The surface this binder covers is a patchwork of loops, helices and strands, where aromatic and aliphatic side chains lie among charged ones. It belongs to an L,D-TPase catalytic domain-containing protein from Alphaproteobacteria, and the binder is a helical miniprotein of 93 residues. Every structure and binding effect described here is computed, not measured.

Target sequence: MVPDVRRRGIVVNLAELRLYYFPRKGPPETHAIGIGRDGVETPRGKTKIVRKRKNPTWYPTAATRRDNPGLPKVVPPGPDNPLGTRALYLGWPTYLIHGTSKPYGVGRRVSRGCIRLYPEQIEALYDKVPIGTPVTVLDQTIKAGWHEGELYLEAHPDMDQLEELEATYRMTLKPPPPVHDYIREKAGEAADRIDWDFVDAELVARRGYPVRITRPAGARRLALREPLAAVAPGVKPASPFDLY

Starting binder: MSAIEKIKEKFLRKVEKEIKRSLSRSSSESEREFARSLLEVVEEMKSAKSENQFRYYFGLLRRGSYGLPPKSQYKVWEYLLEFAEEVQEEESR

The two are predicted to dock like this:
């Protein structure tokens, strides 16, 4: 689901490890990203593309060289350069969107707060993105959006829950986060159609995909809880761009 | 074959099938190359020789699913959660 932000320029949602691009002309795009784990996090907020480089030279930080003593101070362009073939520099010093020499790193937090795309994706994006393009970075784990008259909720696990799931196949449940006002605001006049018990169950389960949380207009609430799919079978969203 | 191994085989079959569907539906070479990379992860999971090795690739698959088109990403996530639930139920016996 596209994050709750102005659909302009580049939008990075760290919670879902995705980048969205809204060009001035033509259809929007979305790409999987990788981000770092070494305690350096990409800042949240608004910035812009301030510089672009084809075949960038990499200048590892002193911290990176301490962790990897064999690294030179300068890594030229080529297959050993972790920036890959393109770099888009953000208005925040040391932060950029770039390619990769290691494609298995996309979809993971394995870089030092840098944003990585697959080579073909960064090259295509690079050609479309002018200097000055707005960039918004956010970390939205809970999103709500409309699709064909019904409200959908998308809840992602927190990072510690994801790490546990990967290590043990279990996820320690947390109480629903305090997002009910956000969901109510998103629903507007349809707020009385929300199944709040189901919302709380989903905020605990954190399935990471859109689930419907509204009953159809005029549907009666019963003493026995009915499955929402049985009350209002409909076309499920097939794309993050199908939800608004 | 243990109950856990049967649960793993069912899970991997569902995931593999969805990734192959994603591959055949994609008009983007980047998406197709990524889908092929995930199929390699599935093959490593099928041939994993230890629980630690299987868990390592499970983590790659879970995170890597963000590289799939949203329709396929959502289905793979559903299968990952079903797998986790089935394992927990079996271990609770």
């Amino acid at each position: 689901m596209v994050p709750d932000v102005r659909r302009r320029g580049i939008v990075v949602n760290l919670a879902e490890l995705r980048l969205y691009y809204f060009p001035r002309k033509g259809p929007p795009e979305t790409h999987a990203i990788g981000i770092g784990r070494d305690g350096v996090e990409t800042p949240r907020g608004k910035t812009k593309i301030v510089r672009k480089r084809k075949n960038p030279t990499w200048y590892p930080t002193a911290a990176t060289r301490r962790d990897n003593p064999g690294l030179p101070k300068v890594v030229p362009p080529g297959p050993d350069n972790p920036l890959g073939t393109r770099a888009l520099y953000l208005g925040w010093p040391t932060y950029l969107i770039h390619g990769t020499s290691k494609p298995y790193g996309v979809g993971r937090r394995v870089s030092r707060g840098c944003i990585r795309l697959y080579p073909e994706q960064i090259e295509a994006l690079y050609d479309k993105v002018p200097i000055g393009t707005p960039v918004t970075v956010l970390d939205q784990t809970i999103k709500a959006g409309w699709h064909e008259g019904e409200l959908y909720l998308e809840a992602h696990p927190d990072m510690d829950q994801l790490e546990e799931l990967e290590a043990t196949y279990r996820m320690t449940l947390k109480p629903p986060p305090p997002v009910h006002d956000y969901i109510r605001e998103k629903a507007g006049e349809a707020a009385d159609r929300i199944d709040w018990d189901f919302v709380d169950a989903e905020l605990v389960a954190r399935r990471g995909y859109p689930v419907r949380i509204t009953r159809p207009a005029g549907a009666r609430r019963l003493a026995l809880r009915e499955p929402l799919a049985a009350v209002a079978p409909g076309v499920k969203p097939a794309s993050p761009f199908d939800l608004y | 074959m243990s109950a856990i191994e049967k649960i793993k085989e069912k899970f991997l079959r569902k995931v593999e099938k969805e990734i192959k569907r994603s591959l055949s539906r994609s008009s983007s070479e980047s998406e197709r190359e990524f889908a092929r990379s995930l199929l390699e992860v599935v093959e490593e999971m099928k041939s994993a020789k230890s629980e630690n090795q299987f868990r390592y690739y499970f983590g790659l698959l879970r995170r890597g699913s963000y590289g799939l088109p949203p329709k396929s990403q959502y289905k793979v996530w559903e299968y990952l959660l079903e797998f986790a639930e089935e394992v927990q139920e079996e271990e609770s016996r």

Changes are always made in the binder, on the baseline, meaning the best design so far.

Trial 1 makes p.Glu29Ile+p.Ser72Gln. Glu29, on binder helix 2, grazes target Glu120, while Ser72, on helix 4, has no steady partner. Does this variant retain less affinity than the baseline?

Prediction: No, it holds more, and both changes carry forward. Ile29 still only brushes Glu120 and Gln72 stays free, but binder Phe34 gains packing on target Pro103 and Tyr104, as a few contacts elsewhere lapse. Removing a negative charge beside Glu120 may help, though neither change is tested alone.

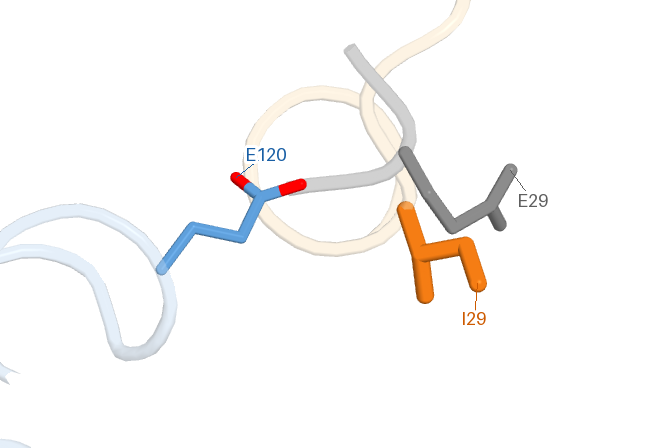
p.Glu29Ile near Glu120, with the old side chain gray, the new one orange and target residues blue. These views use one predicted model apiece and draw its polar contacts as dashes; the discussion ignores those that don't recur across predictions.

Trial 2 makes p.Arg36Ser+p.Tyr74Glu+p.Ala84Gly. Arg36 has no lasting target contact. On helix 4, Tyr74 rests on target Tyr209, and Ala84 brushes target Leu165 and Tyr169. Is binding lost?

Prediction: Yes, binding declines. The binder docks differently, with Glu74 just reaching target Arg225 and Gly84 skimming target residues 168 to 170. Losing the aromatic pairing could be responsible, as could glycine loosening the helix.

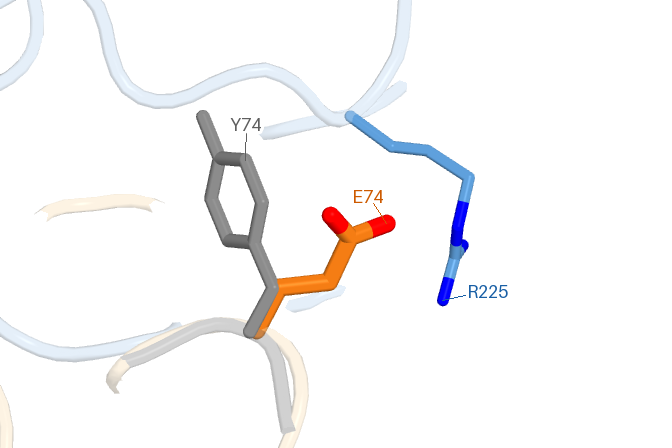
p.Tyr74Glu with target Arg225.

Trial 3 makes p.Gly64His+p.Tyr74His. Gly64, on helix 3, has no regular partner, and Tyr74 lies against target Tyr209. What is the verdict?

Prediction: Severely detrimental. No reliable bound arrangement emerges, so new contacts cannot be read. Histidine may be a poor substitute for the larger tyrosine ring, or may crowd the space glycine leaves open.

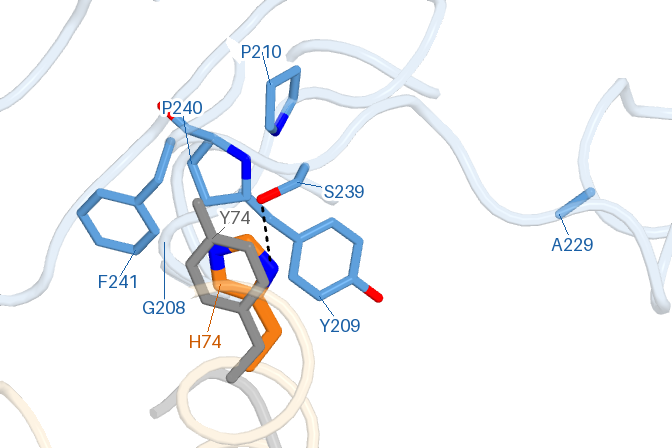
p.Tyr74His with target Gly208, Tyr209 and Pro210.

Trial 4 makes p.Arg63Leu+p.Val87Ala. Arg63, on helix 3, forms a salt bridge with target Glu166, and Val87 lightly touches target Tyr169. How should binding compare with the baseline?

Prediction: Likely impaired. In a different pose, Leu63 meets target Leu17 and Ala87 grazes target Tyr209. Leucine cannot replace the charge pairing, which may help hold helix 3 in place.

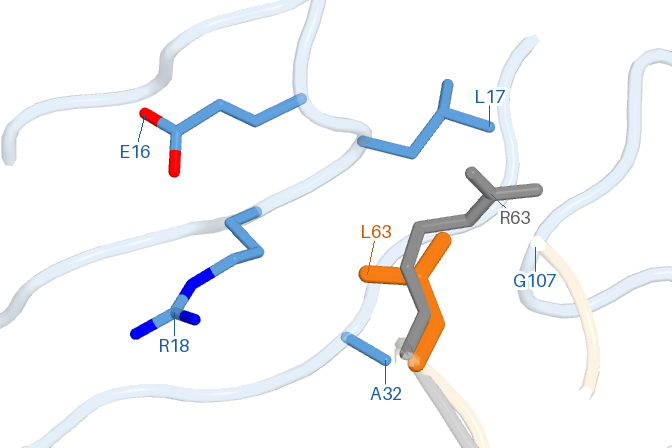
p.Arg63Leu with target Glu16, Leu17 and Arg18.

Trial 5 makes p.Ser30Gln+p.Glu51Gln+p.Lys75His. Ser30 sits against target Tyr118, Glu51 hydrogen-bonds to target Tyr169, and Lys75 has no steady partner. Is the variant worth pursuing?

Prediction: No, it binds far worse, and its placement is uncertain. Glutamine could be too long at position 30, or a weaker hydrogen-bond acceptor than glutamate at 51, but the effects cannot be separated.

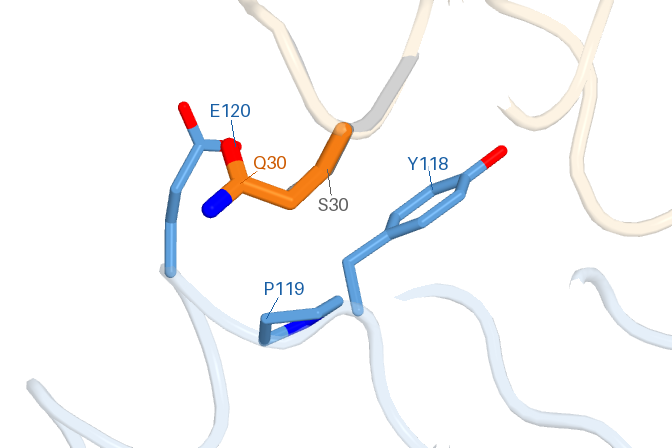
p.Ser30Gln with target Tyr118, Pro119 and Glu120.

Trial 6 makes p.Phe34Met+p.Ser37Gly, both on helix 2. Phe34 nestles against target Pro103, Tyr104 and Tyr118, whereas Ser37 makes no consistent contact. What does this do to binding?

Prediction: It leaves binding about unchanged, and the baseline stays. Met34 keeps both tyrosines, Gly37 brushes Tyr104, and binder Ser28 loses its hydrogen bond to target Glu120. A flexible hydrophobic chain seems able to stand in for the ring.

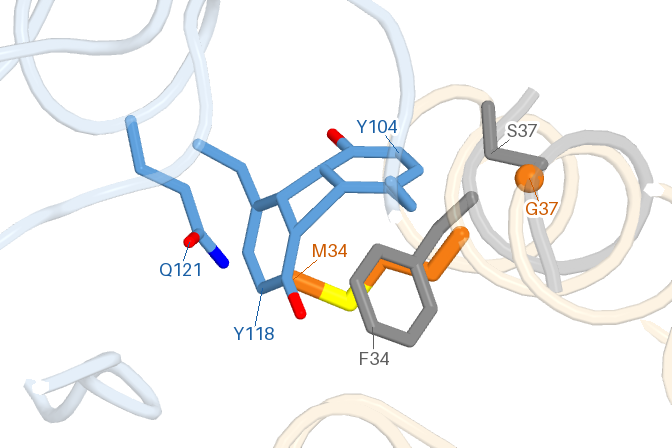
p.Phe34Met+p.Ser37Gly with target Tyr104, Tyr118 and Gln121.

Trial 7 makes p.Leu60Asp+p.Leu68Tyr. Leu60, on helix 3, has no stable contact, and Leu68, in a loop, grazes target Tyr118. Does this variant retain less affinity?

Prediction: Yes, it retains less. Asp60 forms a salt bridge with target Arg116, and Tyr68 meets target Pro240. However, the binder shifts: its Arg63 nears the like-charged Arg116, and its Phe34 and Phe58 lose some packing. Those costs seem to outweigh the new contacts.

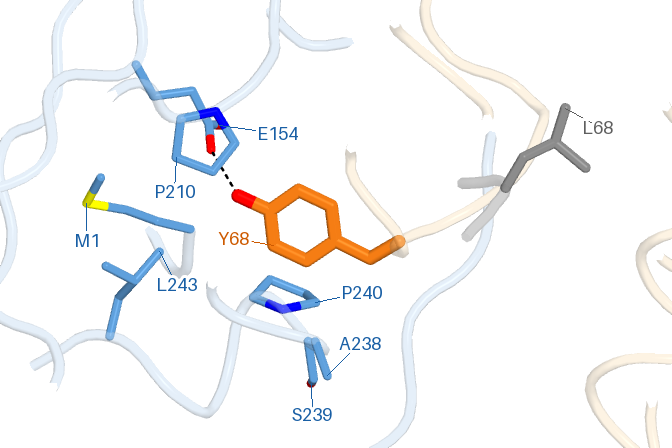
p.Leu68Tyr with target Pro210, Ser239 and Pro240.

Trial 8 makes p.Ser28Glu+p.Ala84Phe. Ser28, in a loop, hydrogen-bonds to target Glu120, and Ala84 lies just within reach of target Leu165 and Tyr169. Does binding suffer?

Prediction: Yes, it declines sharply, leaving no trustworthy pose. Glu28 would bring a negative charge up to Glu120, and Phe84 may be too bulky for its space. Either could account for the loss.

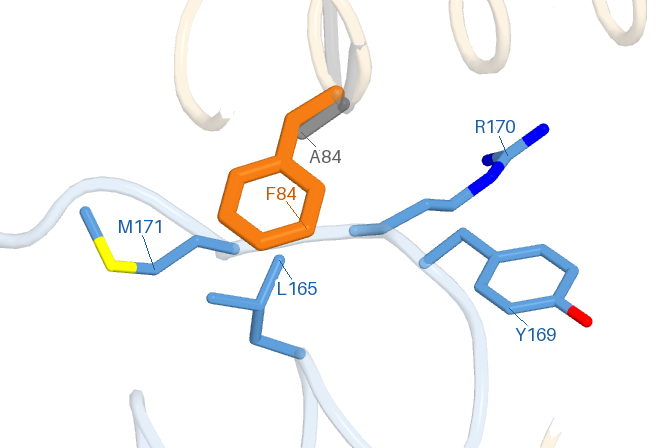
p.Ala84Phe with target Leu165, Tyr169 and Arg170.

Trial 9 makes p.Arg63Gln+p.Glu91Ile. Both original residues form salt bridges, Arg63 with target Glu166 and Glu91 with target Arg170. What is the verdict here?

Prediction: Detrimental. The binder settles differently, with Gln63 hydrogen-bonding to the backbone of target Glu16 and Leu17, and Ile91 skimming target Arg207. Both variants with a neutral residue at 63 abandon the baseline pose, suggesting that its charge helps set the orientation.

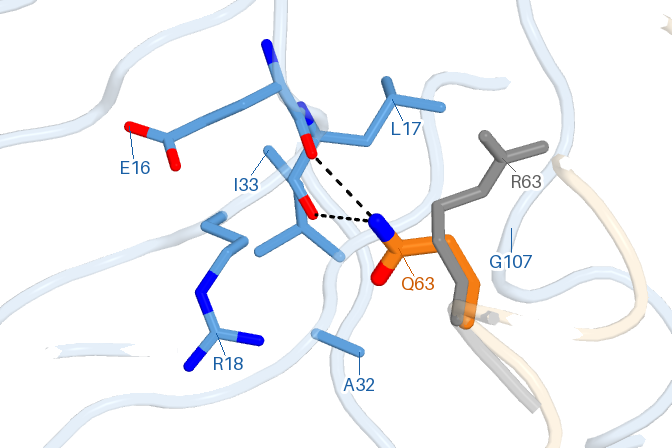
p.Arg63Gln with target Glu16, Leu17 and Arg18.

Trial 10 makes p.Phe58Trp+p.Ala84Asn. Phe58, on helix 3, presses against target Leu165, Glu166 and Tyr169, and Ala84 brushes the same leucine and tyrosine. What binding outcome should we expect?

Prediction: Likely much impaired, with no dependable docking. Both changes add bulk over one patch, so crowding is plausible. Asparagine also brings a polar group to a largely hydrophobic spot.

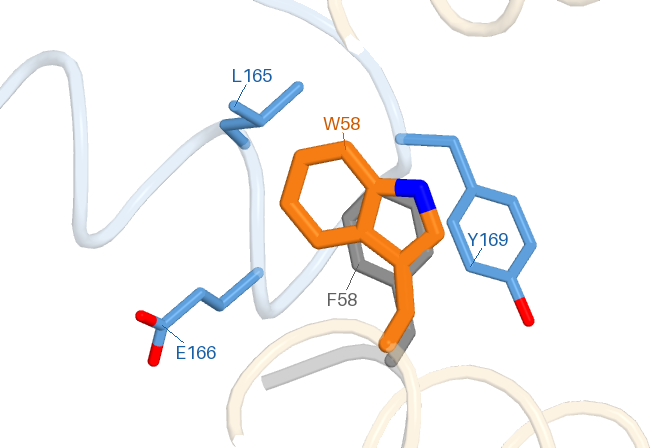
p.Phe58Trp with target Leu165, Glu166 and Tyr169.

Trial 11 makes p.Glu78Asp+p.Glu91Lys, both on helix 4. Glu78 grazes target Tyr209, and Glu91 pairs with target Arg170. Is this one worth pursuing?

Prediction: Not for binding, which is about the same, so the baseline stands. Asp78 packs against Tyr209 and hydrogen-bonds to it, while Lys91 has no steady contact. Either the Arg170 salt bridge matters little or the gains offset its loss.

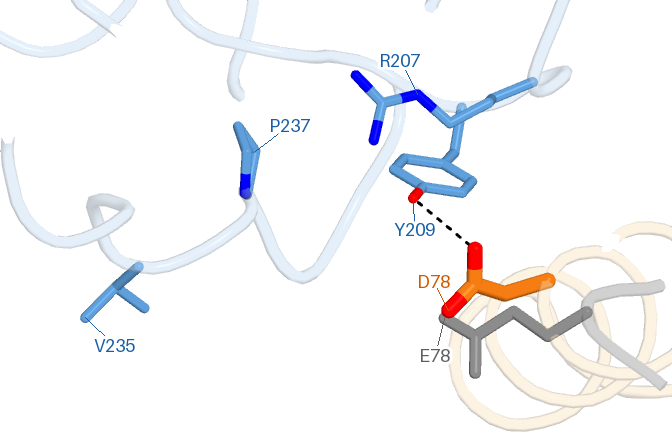
p.Glu78Asp with target Arg207 and Tyr209.

Trial 12 makes p.Leu60Met+p.Leu68Val. Leu60 has no regular target partner, and Leu68 only skims target Tyr118. How does binding respond?

Prediction: It is greatly impaired, and the binder cannot be placed with confidence. Such sparse contacts do not explain this. The leucines may support the binder's own fold, which would also fit trial 7.

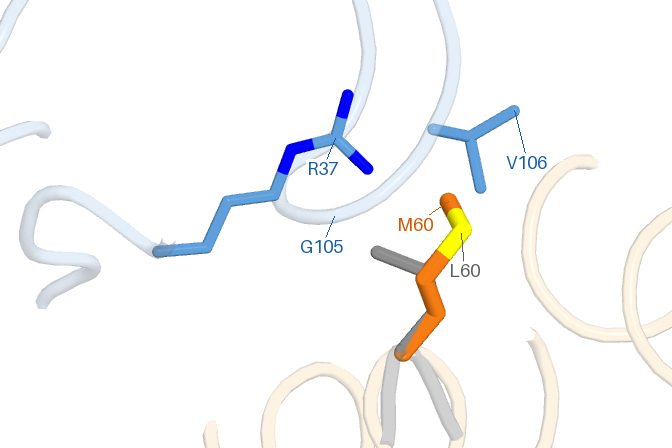
p.Leu60Met with target Arg37, Gly105 and Val106.

Trial 13 makes p.Arg62Leu+p.Ala84Val. Arg62, on helix 3, lies across target Leu162, Leu165 and Glu166, forming a salt bridge with the last. Ala84 lightly touches target Leu165 and Tyr169. Is less affinity retained?

Prediction: Yes, less is retained. Leu62 keeps the packing but not the salt bridge, Val84 presses more fully on its two neighbours, and the pose shifts. Extra hydrophobic contact apparently cannot replace the charge pair, though valine may itself fit poorly.

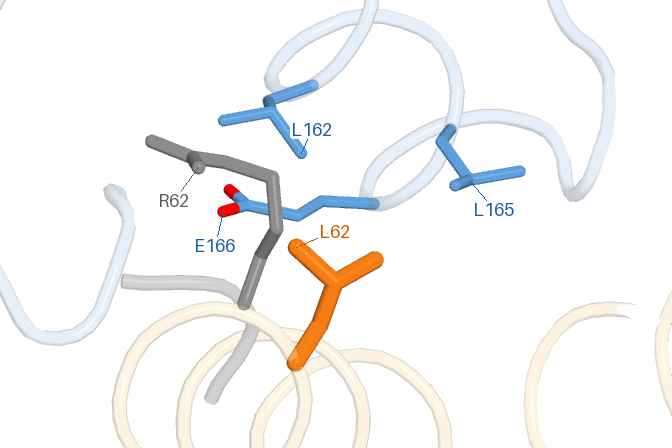
p.Arg62Leu with target Leu162, Leu165 and Glu166.

Trial 14 makes p.Ser37Glu+p.Arg55Lys. Ser37 lacks a steady partner. Arg55, on helix 3, hydrogen-bonds to the backbone of target Ala167 and leans on target Tyr169. Is binding lost?

Prediction: No, it is gained, and both changes enter the baseline. Lys55 keeps both interactions and adds packing on Ala167. The pose shifts, and Glu37 reaches target Pro103 as binder Phe34 leaves it. Longer reach at 37, a snugger fit at 55, or both may be responsible.

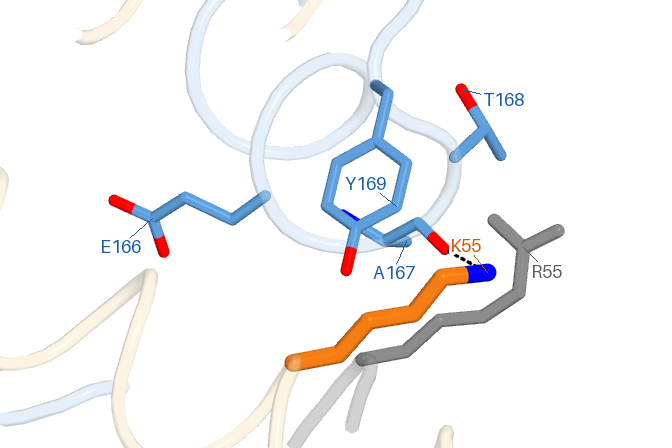
p.Arg55Lys with target Ala167, Thr168 and Tyr169.

Trial 15 makes p.Phe34Met+p.Tyr66Pro. Phe34 now rests on target Tyr118, and Tyr66, on helix 3, covers target Glu16 and Leu17. What is the verdict on this pair?

Prediction: Detrimental. Met34 holds on to Tyr118, but Pro66 keeps only Leu17. Since methionine appears tolerated in trial 6, proline is the likelier cause: it removes a broad ring and can distort a helix.

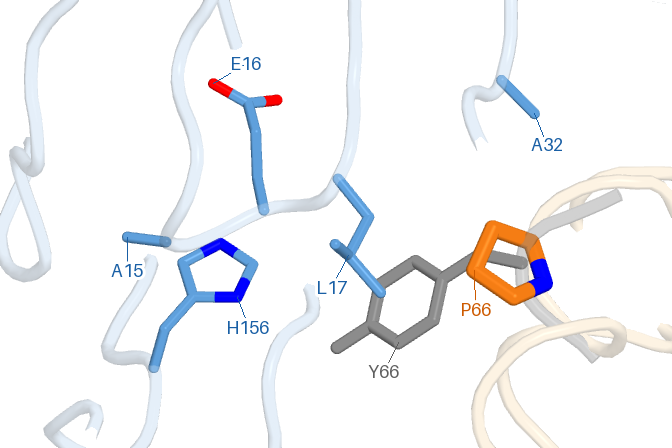
p.Tyr66Pro with target Glu16, Leu17 and His156.

Trial 16 makes p.Phe34Met+p.Lys71Glu+p.Gln73Arg. Phe34 lies against target Tyr118, while Lys71 and Gln73, on helix 4, have no lasting contacts. How should binding compare with the baseline?

Prediction: Likely much improved, and all three changes are kept. Met34 touches target Ile35 as well as Tyr118, Arg73 hydrogen-bonds to the backbone of target Gly208, and Glu71 stays free. Binder Ser30 gains a hydrogen bond to target Gln121, and binder Leu60 reaches Ile35. Methionine brings no net gain in its earlier pairings, so the benefit may depend on the combination.

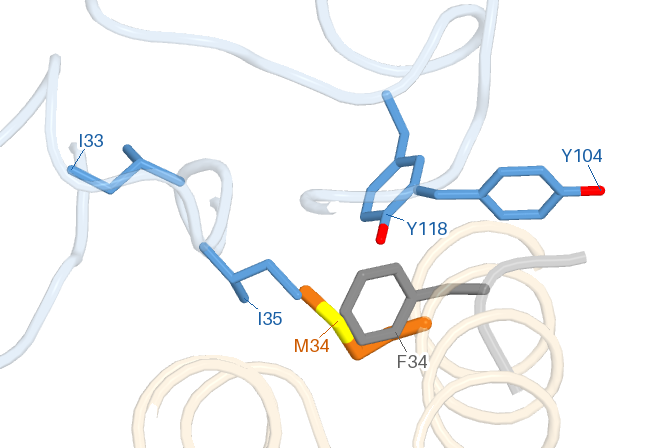
p.Phe34Met with target Ile35, Tyr104 and Tyr118.

The best design overall is that of trial 16, carrying p.Glu29Ile+p.Phe34Met+p.Ser37Glu+p.Arg55Lys+p.Lys71Glu+p.Ser72Gln+p.Gln73Arg. It is predicted to bind far better than the starting design, with a confidently modelled interface.

Final binder: MSAIEKIKEKFLRKVEKEIKRSLSRSSSISEREMARELLEVVEEMKSAKSENQFKYYFGLLRRGSYGLPPEQRYKVWEYLLEFAEEVQEEESR

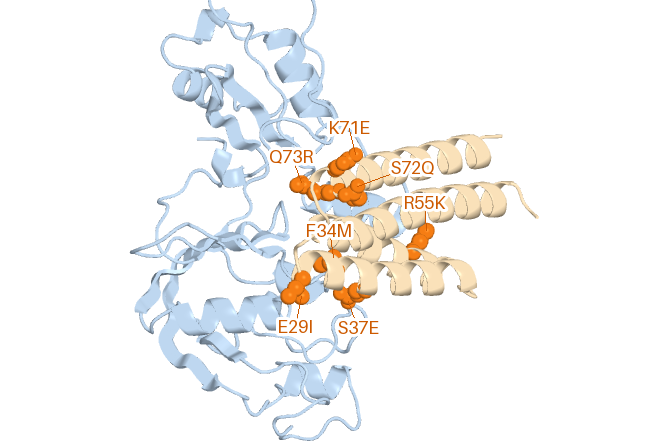
The final complex, with the target pale blue, the binder pale orange and side chains that differ from the start as orange spheres.

What does this target want from a binder? Because changes come in groups, each preference is an inference. Around target Leu165, Glu166 and Tyr169, the predictions favor arginines at binder positions 62 and 63 to pair with Glu166, phenylalanine at 58 and a small alanine at 84. Target Tyr169 is further enclosed by binder Phe54, Lys55 and Phe83, with a hydrogen bond from Glu51.

Along target residues 207 to 209, they favor tyrosine at binder position 74 for aromatic packing, with Arg73 and Trp77 donating hydrogen bonds to the target backbone. Binder Tyr66 covers target Glu16 and His156. On helix 2, they favor a flexible hydrophobic residue at 34 against target Ile35 and Tyr118, glutamate at 37 to hydrogen-bond with target Gly105 and Tyr118, and uncharged residues at 28 to 30 beside target Glu120.

The predictions weigh against neutralizing either Glu166 partner, enlarging the residues at 58 and 84, putting proline at 66, or disturbing the leucines at 60 and 68. They also give little reward to a new salt bridge that comes at the cost of established packing.